Interviewer: The target is an HTH hxlR-type domain-containing protein from Paracoccaceae: MLYTYRNRNSDCPYEMALGLVSKRWKPRILAILSEQTLRYGDLKDALEGVSDKVLTGALDDLTRDGLISRTAFAVIPPRVEYALTPQGETLLEALEPLANWAKQENGR

The starting nanobody is: EVQLVESGGGLVQPGRSLTLSCAASGFELYSDFVGWYRQAPGKQRELVAAIYFRRTFGADSVKGRFTISRDNAKNSIYLQMNSLRPEDTALYYCAAGVHDDKGAYWGQGTQVTVSS

A model of the two together, with the target as the first chain:
């Protein structure tokens, strides 16, 4: 029995879901974009210590997985923005119980 | 560390040509945006020419005279400036950003002076 999301599959639904956000910066990117649409430079400023290589890789993965969208506006100079997609919002909401578990481990 | 170094500026007569070069280090393969900006004394910095992905842009004031190009193998950005005019006199900066100019890296600039 395989659980499928886009071009990914797994016989374990936990592995499928967690695999979408398992790299270090991905959950934080989703959380930041749930508050507002941001440009790459804004994301890099918000993610203290991230390299361009790591951040571009994470953004490419999240875009490929349909969890964020990249919009390039037809203006000069160009403007490129990232936004959380409805699918990304749903996944972030599904992570809330796990985040609440971690918060309870550090108090109410 | 990201570093951009411009070269190729100088004093030239009106009507002549110059090629500016910008060598980039520590910022490879991840920049969708590269551009040349200029700033004359007492004026605001302005975009002169840019490449965004595979599209090029040029300011109206230099349209048909300036051509931007990049060579990814040499990690370099170029500005070919033809038919130079005295009003092209400025400090020229190259910039490189991952997707656009927000948070872009900038060089220190190279001076171009066009006069008799």

Designer: Every structure and effect on binding here is computed rather than measured, reflecting how a structure prediction model judges the interface.

Interviewer: Numbering each chain sequentially, what does the binder mutation V98A do?

Designer: V98, in CDR3, rests against target Y40. Alanine is predicted to bind far worse, and no reliable pose emerges. It is probably too short to reach the aromatic ring.

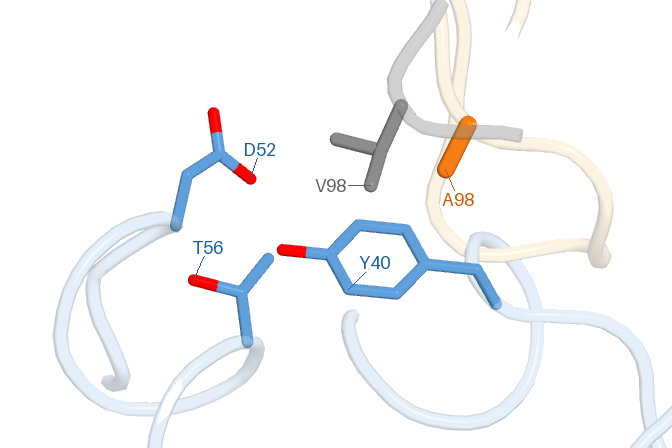
V98A near target Y40, D52 and T56, with the old side chain gray, the new one orange and target residues blue. Only one of the repeated predictions is pictured each time, with dashes for its possible hydrogen bonds; only those that persist from model to model count as bonds in the text.

Interviewer: What about V98W?

Designer: This puts a bulky ring in place of the valine beside target Y40. The predicted loss is large, and the binder's placement is uncertain. Together with alanine, it suggests a space with a narrow tolerance for size.

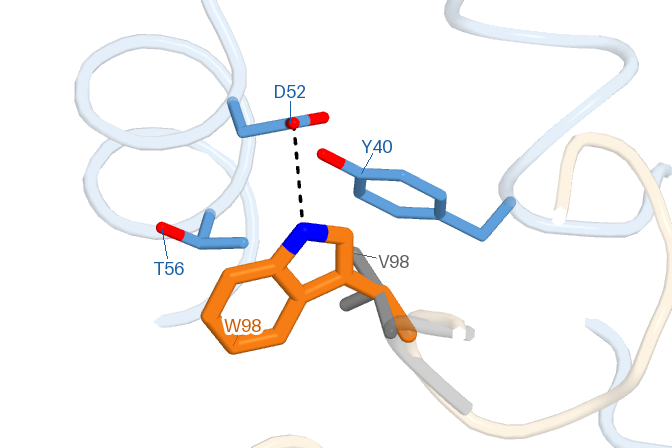
V98W beside target Y40, D52 and T56.

Interviewer: How does Y30W fare?

Designer: Y30, in CDR1, makes no consistent contact with the target. Predicted binding is essentially unchanged, so the starting design remains the template. Tryptophan finds no steady partner either, which may explain the tolerance, although a salt bridge appears between binder D32 and target R70.

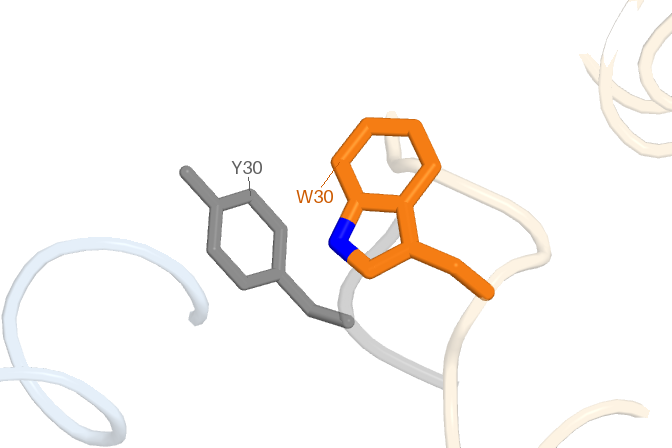
Y30W, with no target residue close enough to draw.

Interviewer: And F57Y/D100F?

Designer: F57, in CDR2, lies against target I76. D100, in CDR3, forms a salt bridge with target R39, touches R79 and hydrogen-bonds to the V80 backbone. This design is expected to be a much weaker binder, with no dependable pose. Phenylalanine cannot make aspartate's polar interactions, but either mutation could contribute.

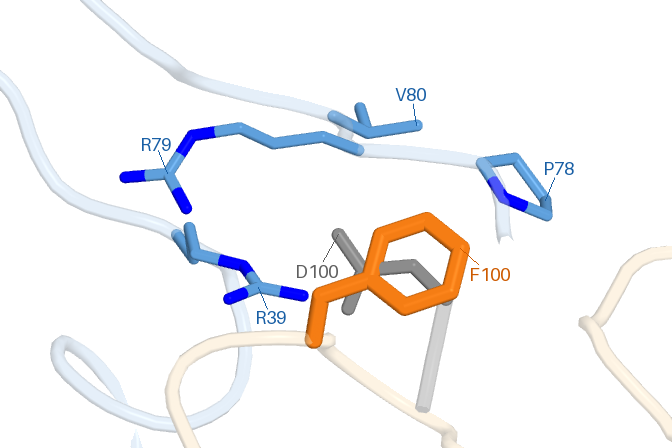
D100F among target R39, P78, R79 and V80.

Interviewer: What happens with V98L/D100G?

Designer: It changes both the valine on target Y40 and the aspartate paired with target R39. The pair is predicted to diminish binding sharply, leaving the new contacts unclear. Glycine removes the charge and loosens the loop, while leucine may fit differently from valine; their effects can't be separated.

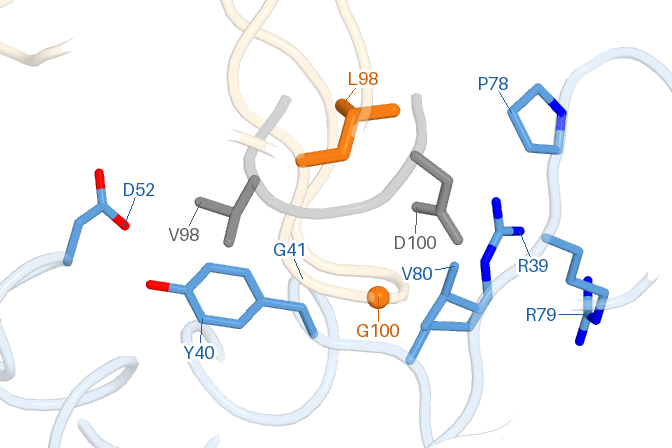
V98L/D100G with target residues including R39, Y40, R79 and V80.

Interviewer: What about F27R/Y105Q?

Designer: F27, in CDR1, has no regular target partner, while Y105, in CDR3, hydrogen-bonds to target K44 and D52. The result is a large predicted loss, without a trustworthy complex. Glutamine may fall short of tyrosine's partners, or arginine may disturb the shape of CDR1.

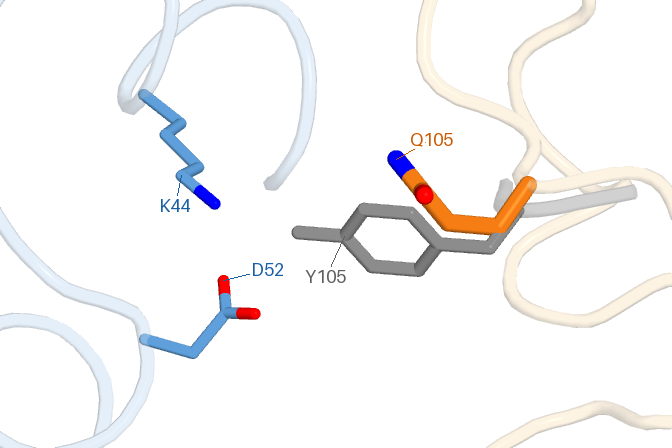
Y105Q near target K44 and D52.

Interviewer: How does V98G/K102F compare?

Designer: V98 touches target Y40, and K102, also in CDR3, lies along target R39, G41 and D42, forming a salt bridge with D42. The design is predicted to bind far worse and cannot be placed reliably. Losing valine's side chain plausibly hurts, as V98A suggests, but phenylalanine's share is unknown.

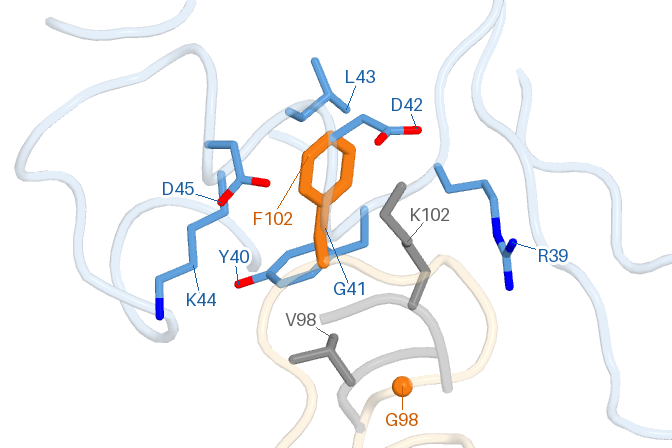
V98G/K102F with target residues including R39, Y40, G41 and D42.

Interviewer: And K102N?

Designer: That replaces the lysine paired with target D42 by a shorter, neutral amide. It is predicted to boost binding greatly, and this design becomes the template. N102 still touches target R39 and G41, and hydrogen-bonds to the backbone of G41 and D42. Binder V98 also gains contact with target T56. Backbone groups near the start of a helix often lack partners, so a compact amide may serve better here than a flexible lysine's salt bridge.

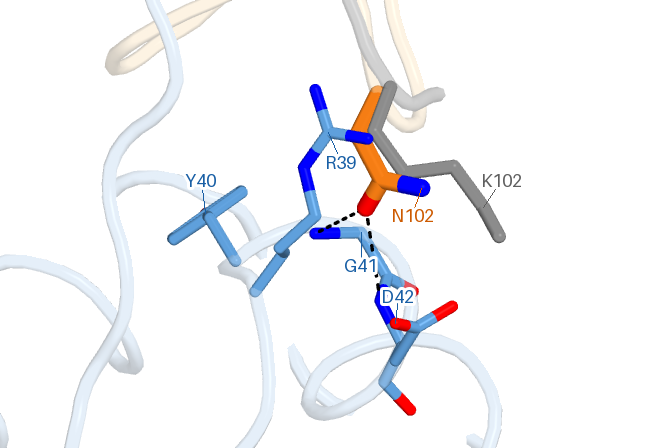
K102N beside target R39, Y40, G41 and D42.

Interviewer: On that template, what does F57N/N102D do?

Designer: F57 contacts target I76, and N102 holds the backbone of target G41 and D42. A much weaker binder is expected. N57 still touches I76 and D102 keeps the backbone bonds, but its negative charge sits near target D42. Repulsion there and poorer hydrophobic contact with I76 could both matter.

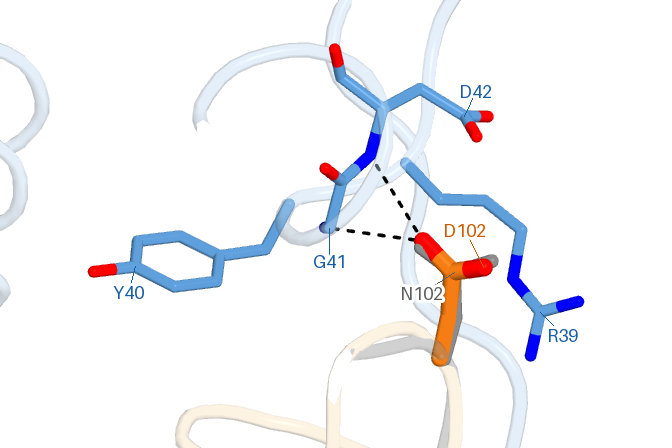
N102D, from F57N/N102D, near target R39, Y40, G41 and D42.

Interviewer: What about N102W?

Designer: The small amide against target R39 and G41 becomes the largest aromatic side chain. This brings a large predicted loss and no credible pose. Tryptophan probably crowds the site and cannot reproduce asparagine's hydrogen bonds.

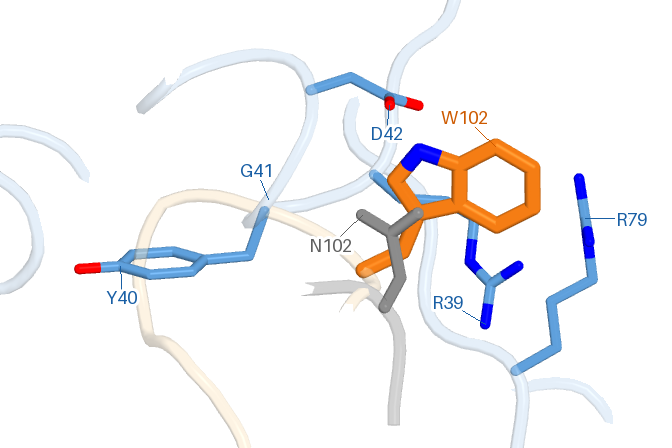
N102W with target R39, Y40, G41, D42 and R79.

Interviewer: And N102Q?

Designer: It keeps the amide that bonds to the backbone of target G41 and D42, on a chain one carbon longer. Glutamine is predicted to bind far worse. It retains the R39 contact and the G41 backbone bond, but no longer nestles against G41, and bonds to the side chain of D42 instead of its backbone. The extra length seems to misplace the amide.

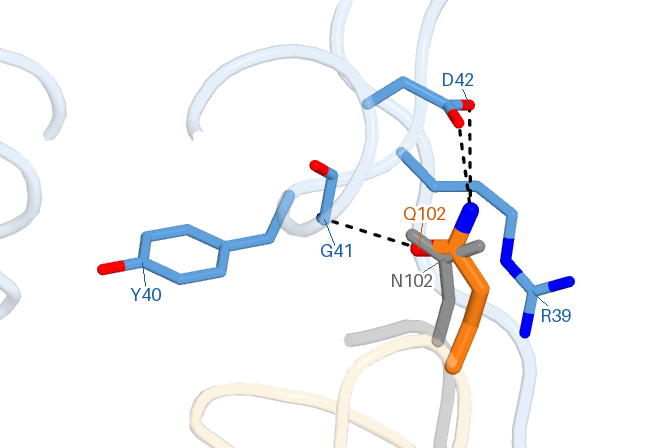
N102Q beside target R39, Y40, G41 and D42.

Interviewer: What does D100N do?

Designer: In this template, D100 pairs with target R39, touches P78 and R79, and bonds to the V80 backbone. Asparagine is predicted to diminish binding greatly, and the pose becomes uncertain. Since the shape hardly changes, the negative charge is probably what matters beside those two arginines.

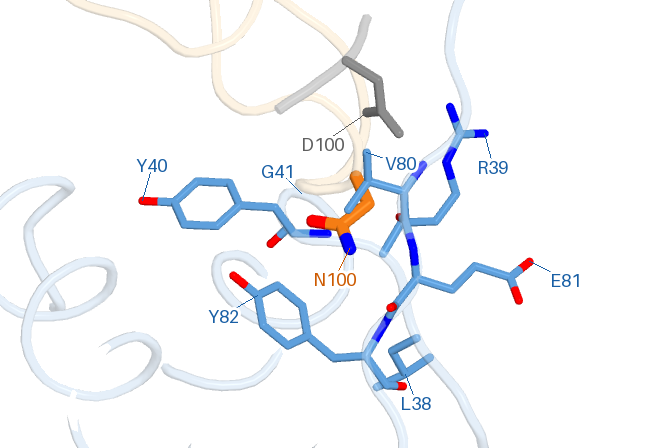
D100N with target residues including R39, Y40, V80 and Y82.

Interviewer: How about N102D alone?

Designer: This swaps the amide on the backbone of target G41 and D42 for a carboxylate. It is predicted to bind worse. Both backbone bonds persist and binder Y30 now touches target T56, but the nearby target D42 likely repels the new charge. The loss is smaller than with F57N/N102D, suggesting that F57N carries its own cost there.

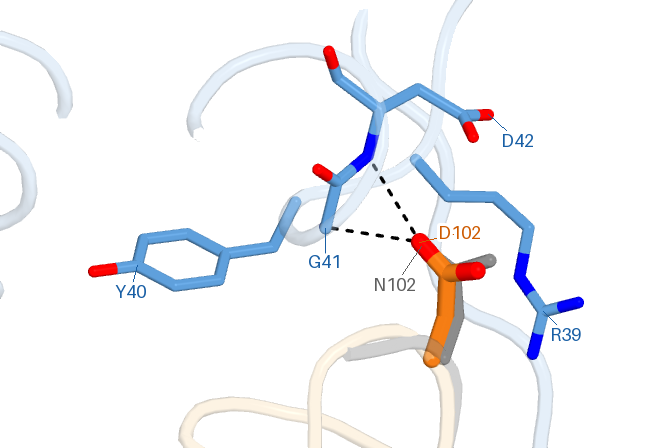
N102D beside target R39, Y40, G41 and D42.

Interviewer: What happens with F33R/F57S?

Designer: F33, in CDR1, sits against target P78, and F57 against I76 in the same target loop. The predicted loss is large, with no well-defined pose. That nonpolar loop presumably suits aromatic rings better than a charged or small polar side chain, though neither mutation is isolated.

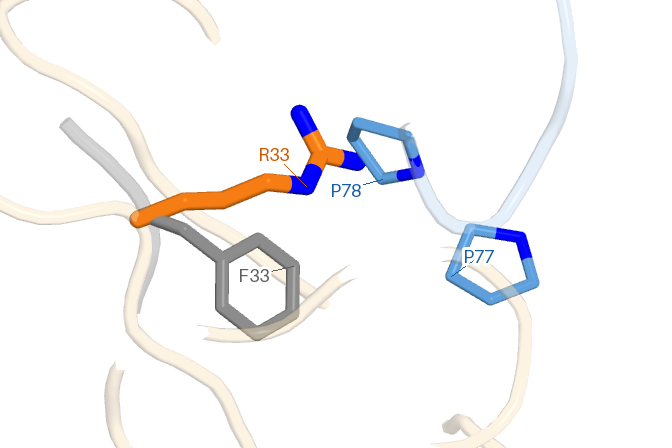
F33R near target P77 and P78.

Interviewer: And Y52F/F57M?

Designer: Both are in CDR2, where Y52 contacts target A72, P78 and V80, and F57 contacts I76. This design is expected to be a stronger binder and becomes the template. F52 keeps tyrosine's partners, while M57 lies against target A74 and P78. Binder framework residue L47 now reaches target I76, and binder F53 meets target V80. Dropping a hydroxyl and introducing a flexible, nonpolar chain may improve the fit to this hydrophobic patch, but the credit belongs to the pair.

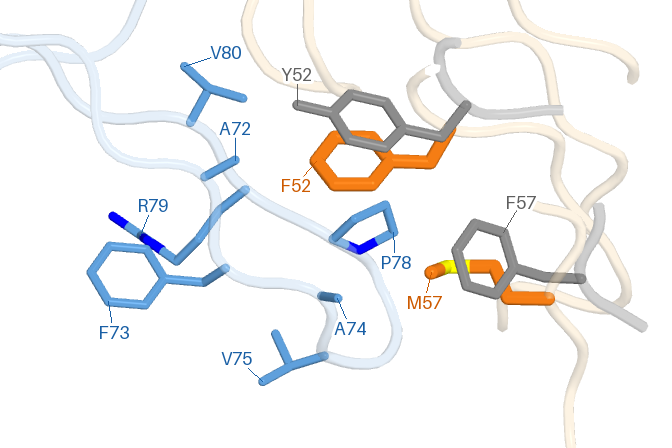
Y52F/F57M with target residues including A72, A74, P78 and V80.

Interviewer: What about V98E/H99M?

Designer: V98 touches target Y40 and T56. Its CDR3 neighbor H99 sits among target Y40, R70, V80 and Y82, hydrogen-bonding to R70 and Y82. The design is predicted to bind far worse, and its contacts can't be read reliably. Glutamate may bury a charge, and methionine cannot replace histidine's hydrogen bonds; either could be responsible.

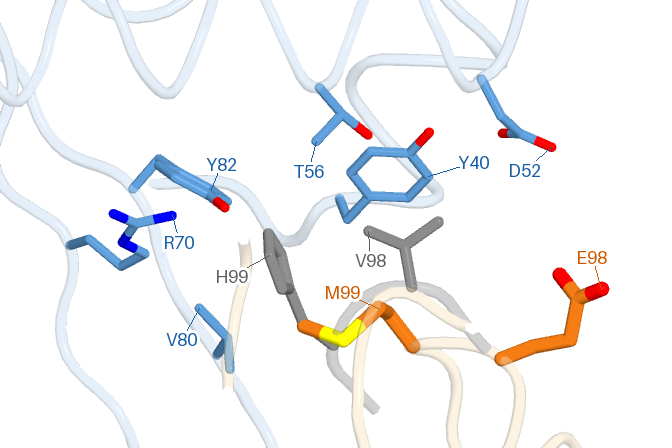
V98E/H99M with target residues including Y40, T56, R70 and Y82.

Interviewer: Which design is best overall?

Designer: Y52F/F57M/K102N, which is predicted to bind far better than the start, with moderate confidence in its modelled interface. Its sequence is: EVQLVESGGGLVQPGRSLTLSCAASGFELYSDFVGWYRQAPGKQRELVAAIFFRRTMGADSVKGRFTISRDNAKNSIYLQMNSLRPEDTALYYCAAGVHDDNGAYWGQGTQVTVSS

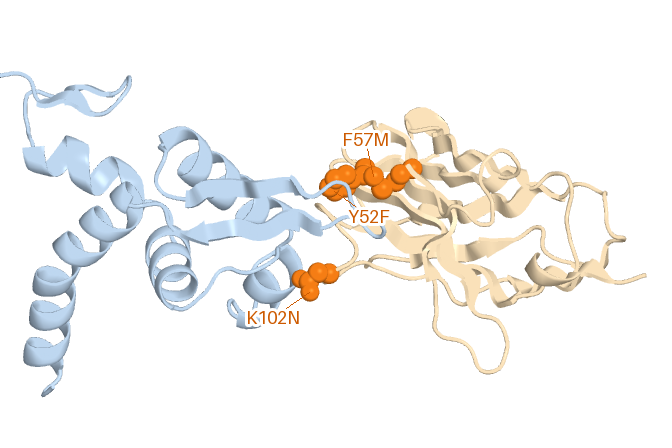
The final complex, with the target pale blue, the binder pale orange and the Y52F/F57M/K102N side chains as orange spheres.

Interviewer: So what does this target want from a binder?

Designer: The predictions favor a closely fitted CDR3. Binder position 98 suits valine against target Y40 and T56, position 100 a negative charge facing R39, and position 102 a short, neutral amide on the G41 and D42 backbone. Binder H99, D101 and Y105 add polar contacts, to target R70 and Y82, to R39, and to K44 and D52 respectively, though their individual importance is untested.

They also favor nonpolar side chains over the target's strands and loop from A72 to V80, supplied by binder F33, L47, F52, F53 and M57. Designs with charged or small polar replacements at 33 or 57 fare poorly in the predictions, though only in paired mutations. The clearest predicted liabilities are shrinking or greatly enlarging 98, neutralizing 100, and giving 102 a longer, bulkier or negatively charged side chain.